# Nanobody variants against the Cryptosporidium divalent cation tolerance protein

The target is the divalent cation tolerance protein from Cryptosporidium.

Target sequence: MADKVDEFDAILVYVTTSSQSEALLIAKTLVEQNLCACVNIIPEIRSIYSYDGKINDNIEVMLVIKSTQDLFPALEKNILELHSYEVPEIIATKIDFGHSKFINWIRETVKKE

Starting nanobody, numbered sequentially along the chain: QVQLVESGGGLVQTGGSLRLSCAASGRTFSISAMGWFRQAPGKEREFVSSIKLRRDRTFYANSVKGRFTISRDNAKNTVYLQMNSLKAEDTAVYYCAALTNPFGSALDENAYDYWGQGTQVTVSS

Predicted starting complex, target first:
Amino acid sequence: MADKVDEFDAILVYVTTSSQSEALLIAKTLVEQNLCACVNIIPEIRSIYSYDGKINDNIEVMLVIKSTQDLFPALEKNILELHSYEVPEIIATKIDFGHSKFINWIRETVKKE
Amino acid sequence: QVQLVESGGGLVQTGGSLRLSCAASGRTFSISAMGWFRQAPGKEREFVSSIKLRRDRTFYANSVKGRFTISRDNAKNTVYLQMNSLKAEDTAVYYCAALTNPFGSALDENAYDYWGQGTQVTVSS
């Protein structure tokens, strides 16, 4: 039980982009800087939303980012620097359950402090 | 509605420089990004550079990185494209464009709502 007190919460962060090349640039940058342990790229999603009285229907790319809660501000800052949208989707949720070796790997891989 | 007026095109020798300007008027408060695109004869229009206006974040096509610089004035209604070390392959009609949807990509030609008439840039050897 002592190990649980010292662990930082693992999180999933969802980010959408307009293209595969943008997604790849963001993913590689974040992993290289140890701001996340892993990024899954879902190459095609269909996004439907309302803006300025219009329904938009676009093909986008989804990133699923594995990191820790303490790094979210740095993740957000770096994604905003790279992202081609003015208001990108950057949302997170805690990982409530996971295979402990994988969760520990996330925590060990990401940048401390 | 937004209107865009380009200027600064012309004829220049290889290795030379030109500065393009694009002045926006109308409902300029709605513009989230402005960009430059170009089209050479017989080719598809291609992305050159763009700037997100609220963060001043700039983007460049790989073919122009290090040679072209996009910027804007303090009023944020005019953007410039400084083109240095010009090459023959930079010859094209250059279009200014404005993007108003903040959820649209500053890199995506199809996201841009408003377009200028274009200005010819010709680089001779």

All structures and binding effects described here, however plausible, are computed predictions and have not been measured.

## CDR3 and CDR2 around target residues 80 to 85

S105G removes a CDR3 side chain that hydrogen-bonds to target Ser18 and Ser84 and rests against target Tyr85. Benchmarked against the starting nanobody, the variant ranks lower for predicted binding. Gly105 only grazes those three residues, and the missing hydroxyl is the likely cause. Elsewhere, binder Ala106 gains contact with target Ser84, while binder Arg55 loses its salt bridge to target Glu81. The starting sequence remains the working design.

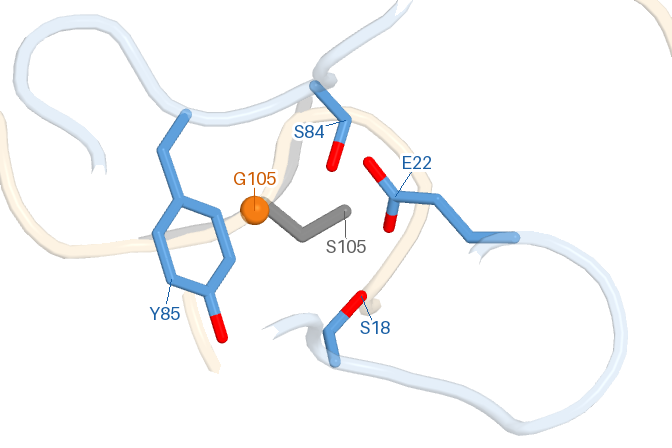
S105G, with the old residue in gray, the new one in orange, and target Ser18, Glu22, Ser84 and Tyr85 in blue. Throughout, dashed lines are the polar contacts of just the one model drawn; only those that persist from model to model count as bonds in the text.

R57N shortens and neutralizes a CDR2 side chain that hydrogen-bonds to the backbone of target Glu81. In silico, affinity improves over the working design. Asn57 bonds to the backbone of both Leu80 and Glu81 in the target. Binder Lys52 and Arg55 also reach target Leu80, and binder Phe59 meets target Leu82, although the Arg55 salt bridge disappears. The compact amide may let CDR2 settle closer to the end of this target helix. R57N is carried forward.

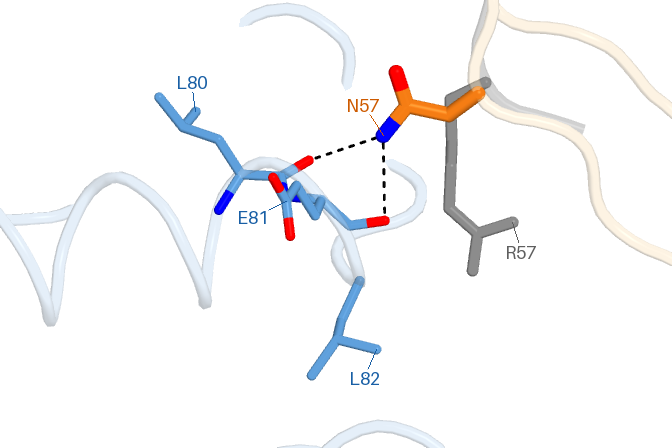
R57N beside target Leu80, Glu81 and Leu82.

S105W puts an indole in place of the binder serine lodged among target Ser18, Ser84 and Tyr85. The variant shows far poorer predicted binding and is dropped. No reliable bound arrangement emerges, so its contacts cannot be described. Tryptophan probably does not fit, and together with the glycine result this suggests a need for a small hydrogen-bonding side chain.

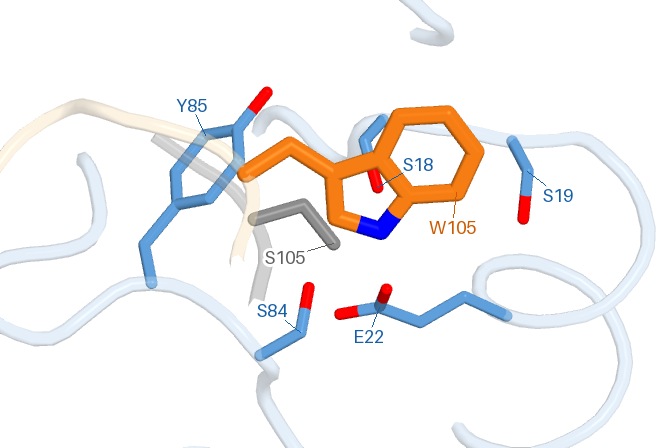
S105W with target Ser18, Ser19, Glu22, Ser84 and Tyr85.

F59V replaces a CDR2 ring that lies against target Leu82, His83 and Ser84. The swap is predicted to destabilize the complex severely, so Phe59 stays. Valine makes no lasting contact with the target, and binder Lys52 loses its packing against target Ser84. The short, branched side chain seems unable to span the distance that the ring covers.

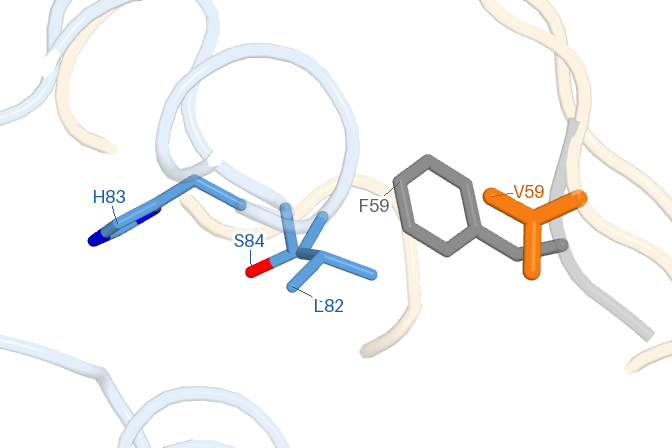
F59V near target Leu82, His83 and Ser84.

F59D exchanges the same ring, on target residues 82 to 84, for a small acid. Relative to the working design, computed binding is worse, and the swap is set aside. Asp59 finds no steady partner, and two hydrogen bonds to the target backbone vanish, from binder Lys52 to Leu80 and from binder Asn57 to Glu81. Lost packing is again the likely cost, though the contacts do not explain why valine fares worse.

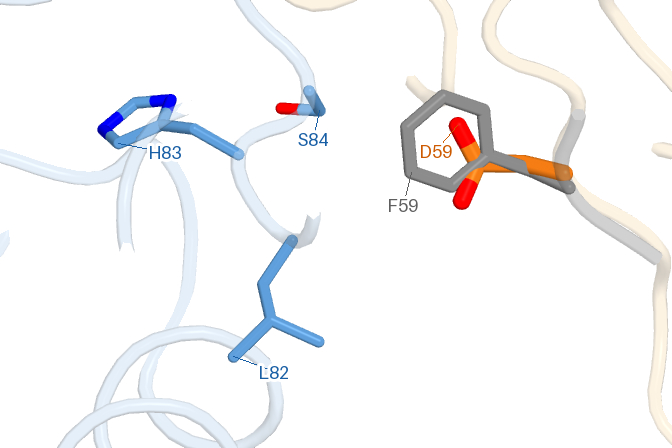
F59D alongside target Leu82, His83 and Ser84.

## CDR3 at the target strands

F103M substitutes a flexible thioether for a CDR3 ring that touches target Tyr49, Tyr51 and Val87. Set against the working design, the variant ranks about equally for predicted binding. Met103 keeps both tyrosine contacts and gives up the valine, which suggests that nonpolar bulk matters more here than aromaticity. The working design retains Phe103.

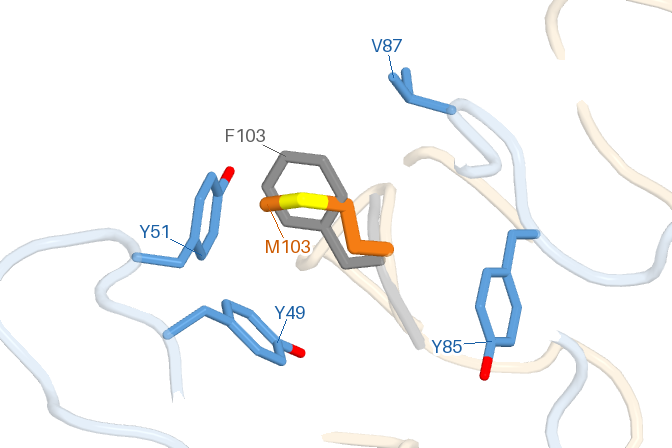
F103M with target Tyr49, Tyr51, Tyr85 and Val87.

G104R adds a long, charged side chain where the binder's glycine only brushes target Ser84, Tyr85 and Glu86. Modelled affinity rises above that of the working design. Arg104 lies against target Asn58, and binder Arg54 gains a salt bridge to target Glu86, while binder Phe59 slips off target Leu82. The benefit may come from reaching an unused patch of strand, since the new arginine forms no salt bridge of its own. G104R joins R57N in the working design.

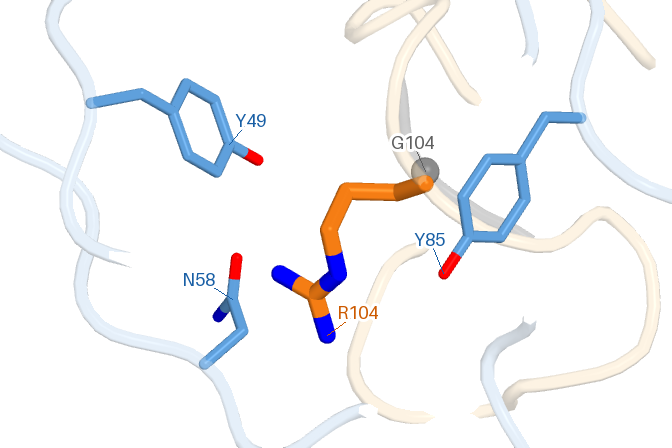
G104R near target Tyr49, Asn58 and Tyr85.

## Along the target loop from His83 to Glu86

F59E places a longer acid where the binder's ring now contacts target His83 and Ser84. The variant shows poorer predicted binding and is not kept. Glu59 merely skims target Leu82. Binder Arg54 loses its salt bridge, and binder Asn57 its bond to the backbone of target Glu81. A carboxylate appears to be a poor substitute for a flat nonpolar face, even with added reach.

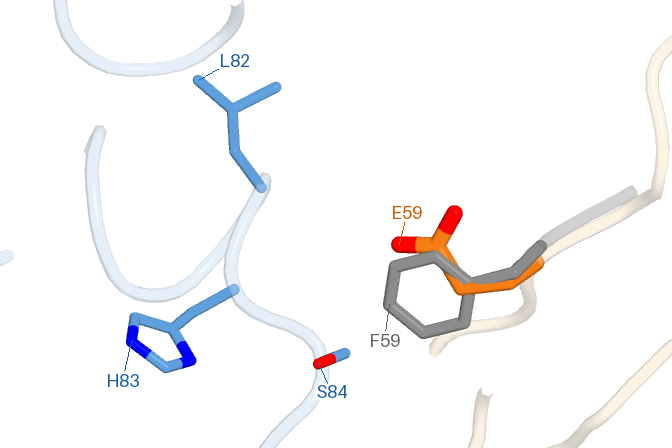
F59E beside target Leu82, His83 and Ser84.

F59Y adds a hydroxyl to the ring that covers target His83 and Ser84. The predicted outcome is a less stable complex, and Phe59 again stays. Tyr59 hydrogen-bonds to the His83 backbone instead of packing against that residue. It still touches target Ser84, but binder Lys52 no longer does. The hydroxyl may shift the ring enough that the new bond fails to repay the lost packing.

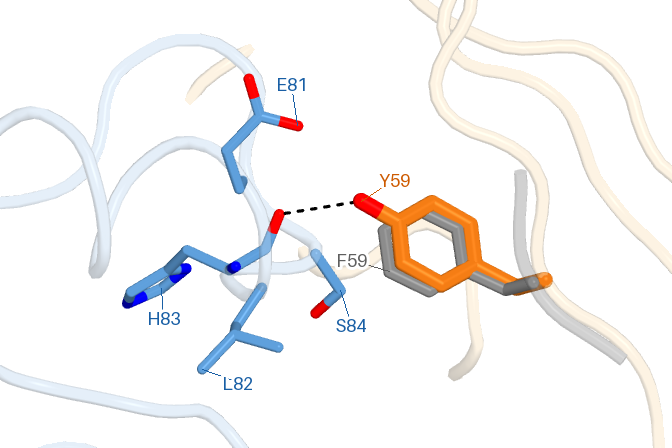
F59Y with target Glu81, Leu82, His83 and Ser84.

R54Q removes the charge from a CDR2 residue that both leans on target Glu86 and forms a salt bridge with it. With the working design as reference, computed binding is about equivalent. Gln54 keeps the packing without the salt bridge, so that ion pair probably contributes little. Arg54 is retained.

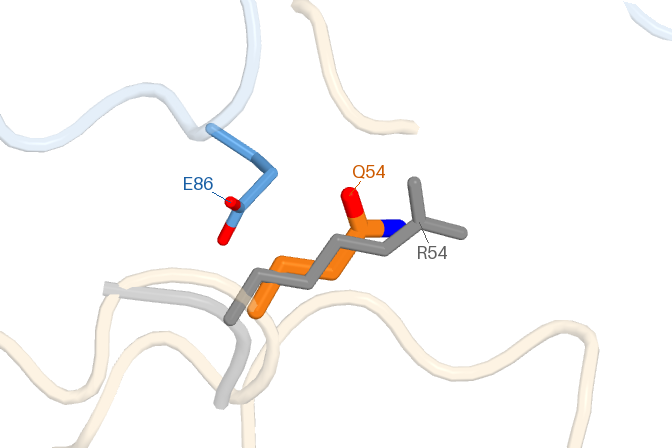
R54Q next to target Glu86.

K52L replaces a CDR2 lysine that hydrogen-bonds to the backbone of target His83 and Tyr85 and touches target Ser84. Compared with the working design, the variant ranks higher for predicted binding. Leu52 lies across target Ser84, Tyr85 and Glu86. Binder Arg55 now bonds to the backbone of target Leu80 and His83, and binder Arg54 trades its salt bridge with target Glu86 for a hydrogen bond from its own backbone. Leucine plausibly covers the loop without the cost of burying a charge, while its neighbors supply the polar contacts. K52L enters the working design.

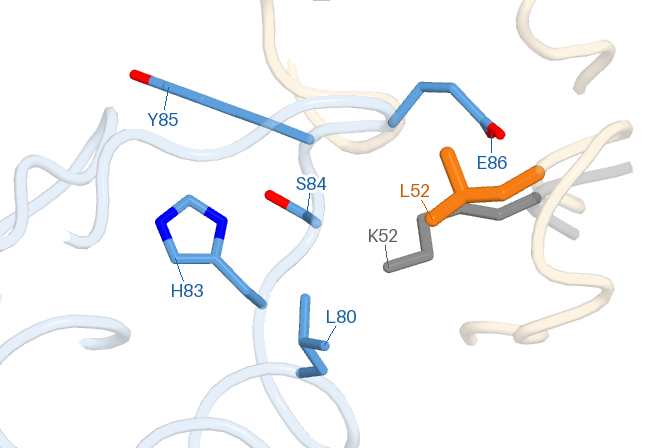
K52L with target Leu80, His83, Ser84, Tyr85 and Glu86.

L53V trims a CDR2 side chain that has only glancing contact with target Glu86. In silico, affinity is on par with the working design. Val53 is just as marginal to the interface, which probably explains the indifference. Leu53 stays.

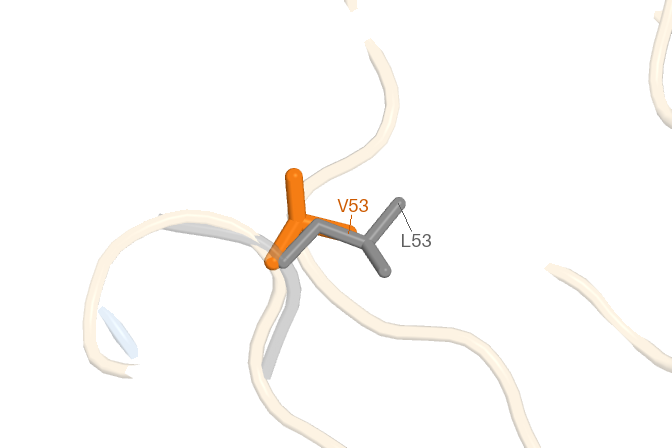
L53V, with no target residue near enough to be drawn.

L107I moves the branch point of a CDR3 side chain resting on target Ser84. The variant shows essentially unchanged predicted binding. Ile107 makes the same contact, so either isomer seems to provide enough nonpolar surface. The working design keeps Leu107.

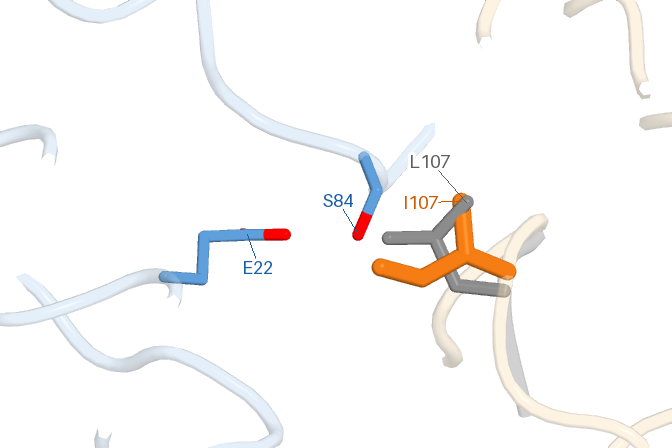
L107I near target Glu22 and Ser84.

## CDR3 around target Tyr51

N101F puts a ring in place of a binder amide that hydrogen-bonds to target Tyr49 and sits against target Tyr51. The swap is predicted to destabilize the complex and is discarded. Phe101 touches target Tyr49, Tyr51 and Asn56 but cannot make the hydrogen bond. Binder Phe103 loses contact with target Tyr49, and binder Arg104 leaves target Asn58 to bond with target Asn56. The backbone of binder Arg55 also loses a bond to target Glu86. The ring probably sacrifices a well-placed polar contact and displaces its neighbors.

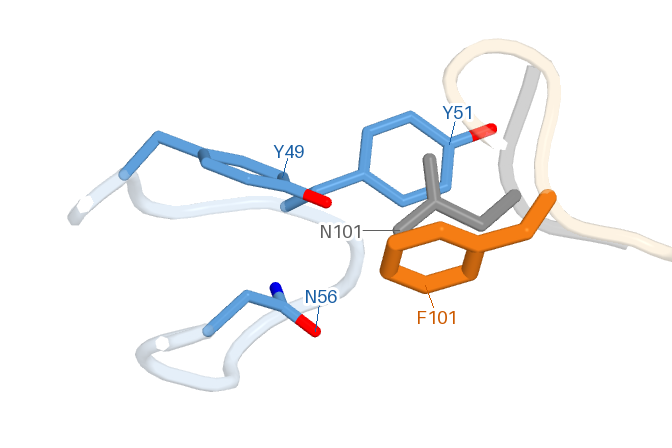
N101F with target Tyr49, Tyr51 and Asn56.

P102S replaces a binder proline that contacts target Tyr51, Glu86 and Val87 and shares main-chain hydrogen bonds with the latter two. Against the working design, computed binding comes out about the same. Ser102 preserves these contacts and bonds to target Tyr51 through both its side chain and its backbone. The backbone of binder Thr100 bonds to that tyrosine too. The additions may only offset the cost of greater flexibility and of shedding water. Pro102 stays.

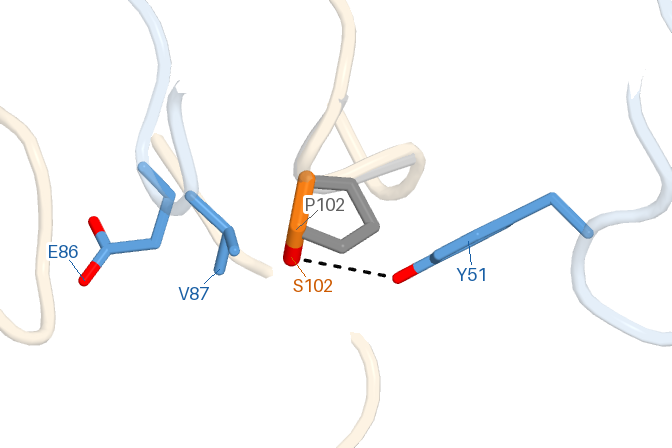
P102S beside target Tyr51, Glu86 and Val87.

P102F brings a large aromatic group to the same proline site, against target Tyr51, Glu86 and Val87. Benchmarked against the working design, the variant ranks about level for predicted binding and is not adopted. Phe102 retains the packing and main-chain pairing, and its backbone adds a bond to target Tyr51. With three such different residues performing alike, this position probably acts mainly through its backbone.

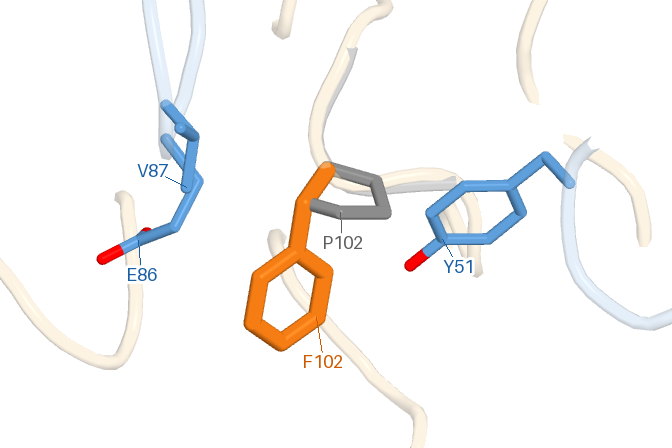
P102F alongside target Tyr51, Glu86 and Val87.

## The interface as a whole

The best design overall is K52L/R57N/G104R. Its predicted binding is far better than that of the starting nanobody, and its interface is modelled with confidence.

Final sequence: QVQLVESGGGLVQTGGSLRLSCAASGRTFSISAMGWFRQAPGKEREFVSSILLRRDNTFYANSVKGRFTISRDNAKNTVYLQMNSLKAEDTAVYYCAALTNPFRSALDENAYDYWGQGTQVTVSS

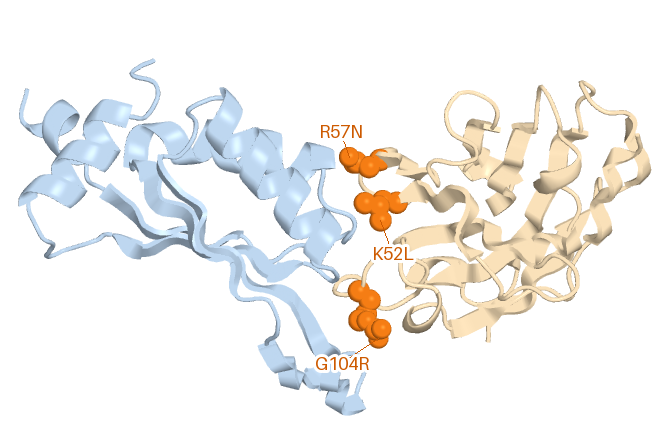
The final complex, with the target in pale blue, the binder in pale orange and the K52L/R57N/G104R side chains as orange spheres.

The predictions favor a binder that follows target residues 80 to 87 closely, combining nonpolar packing with hydrogen bonds to the target backbone. In CDR2, that means leucine over lysine at 52, a compact amide at 57 and phenylalanine at 59, where valine, both acids and even tyrosine fall short. Binder Arg55 bonds extensively to this backbone, although no variant tests it directly. Salt bridges appear less important, since the charge at binder position 54 is dispensable and two favorable swaps each give one up.

In CDR3, the predictions favor small polar side chains at 101 and 105, with asparagine facing target Tyr49 and serine between target Ser18 and Ser84. They also prefer arginine to glycine at 104, where it reaches target Asn58. Binder positions 103 and 107 accept the similar nonpolar residues tried, as does 53 in CDR2, and 102 tolerates varied side chains with its backbone pairing intact. The changes to avoid are bulky rings at 101 or 105, removal of the side chain at 105 and replacement of the ring at 59. An added hydrogen bond or contact does not by itself improve predicted binding, particularly when neighboring residues lose theirs.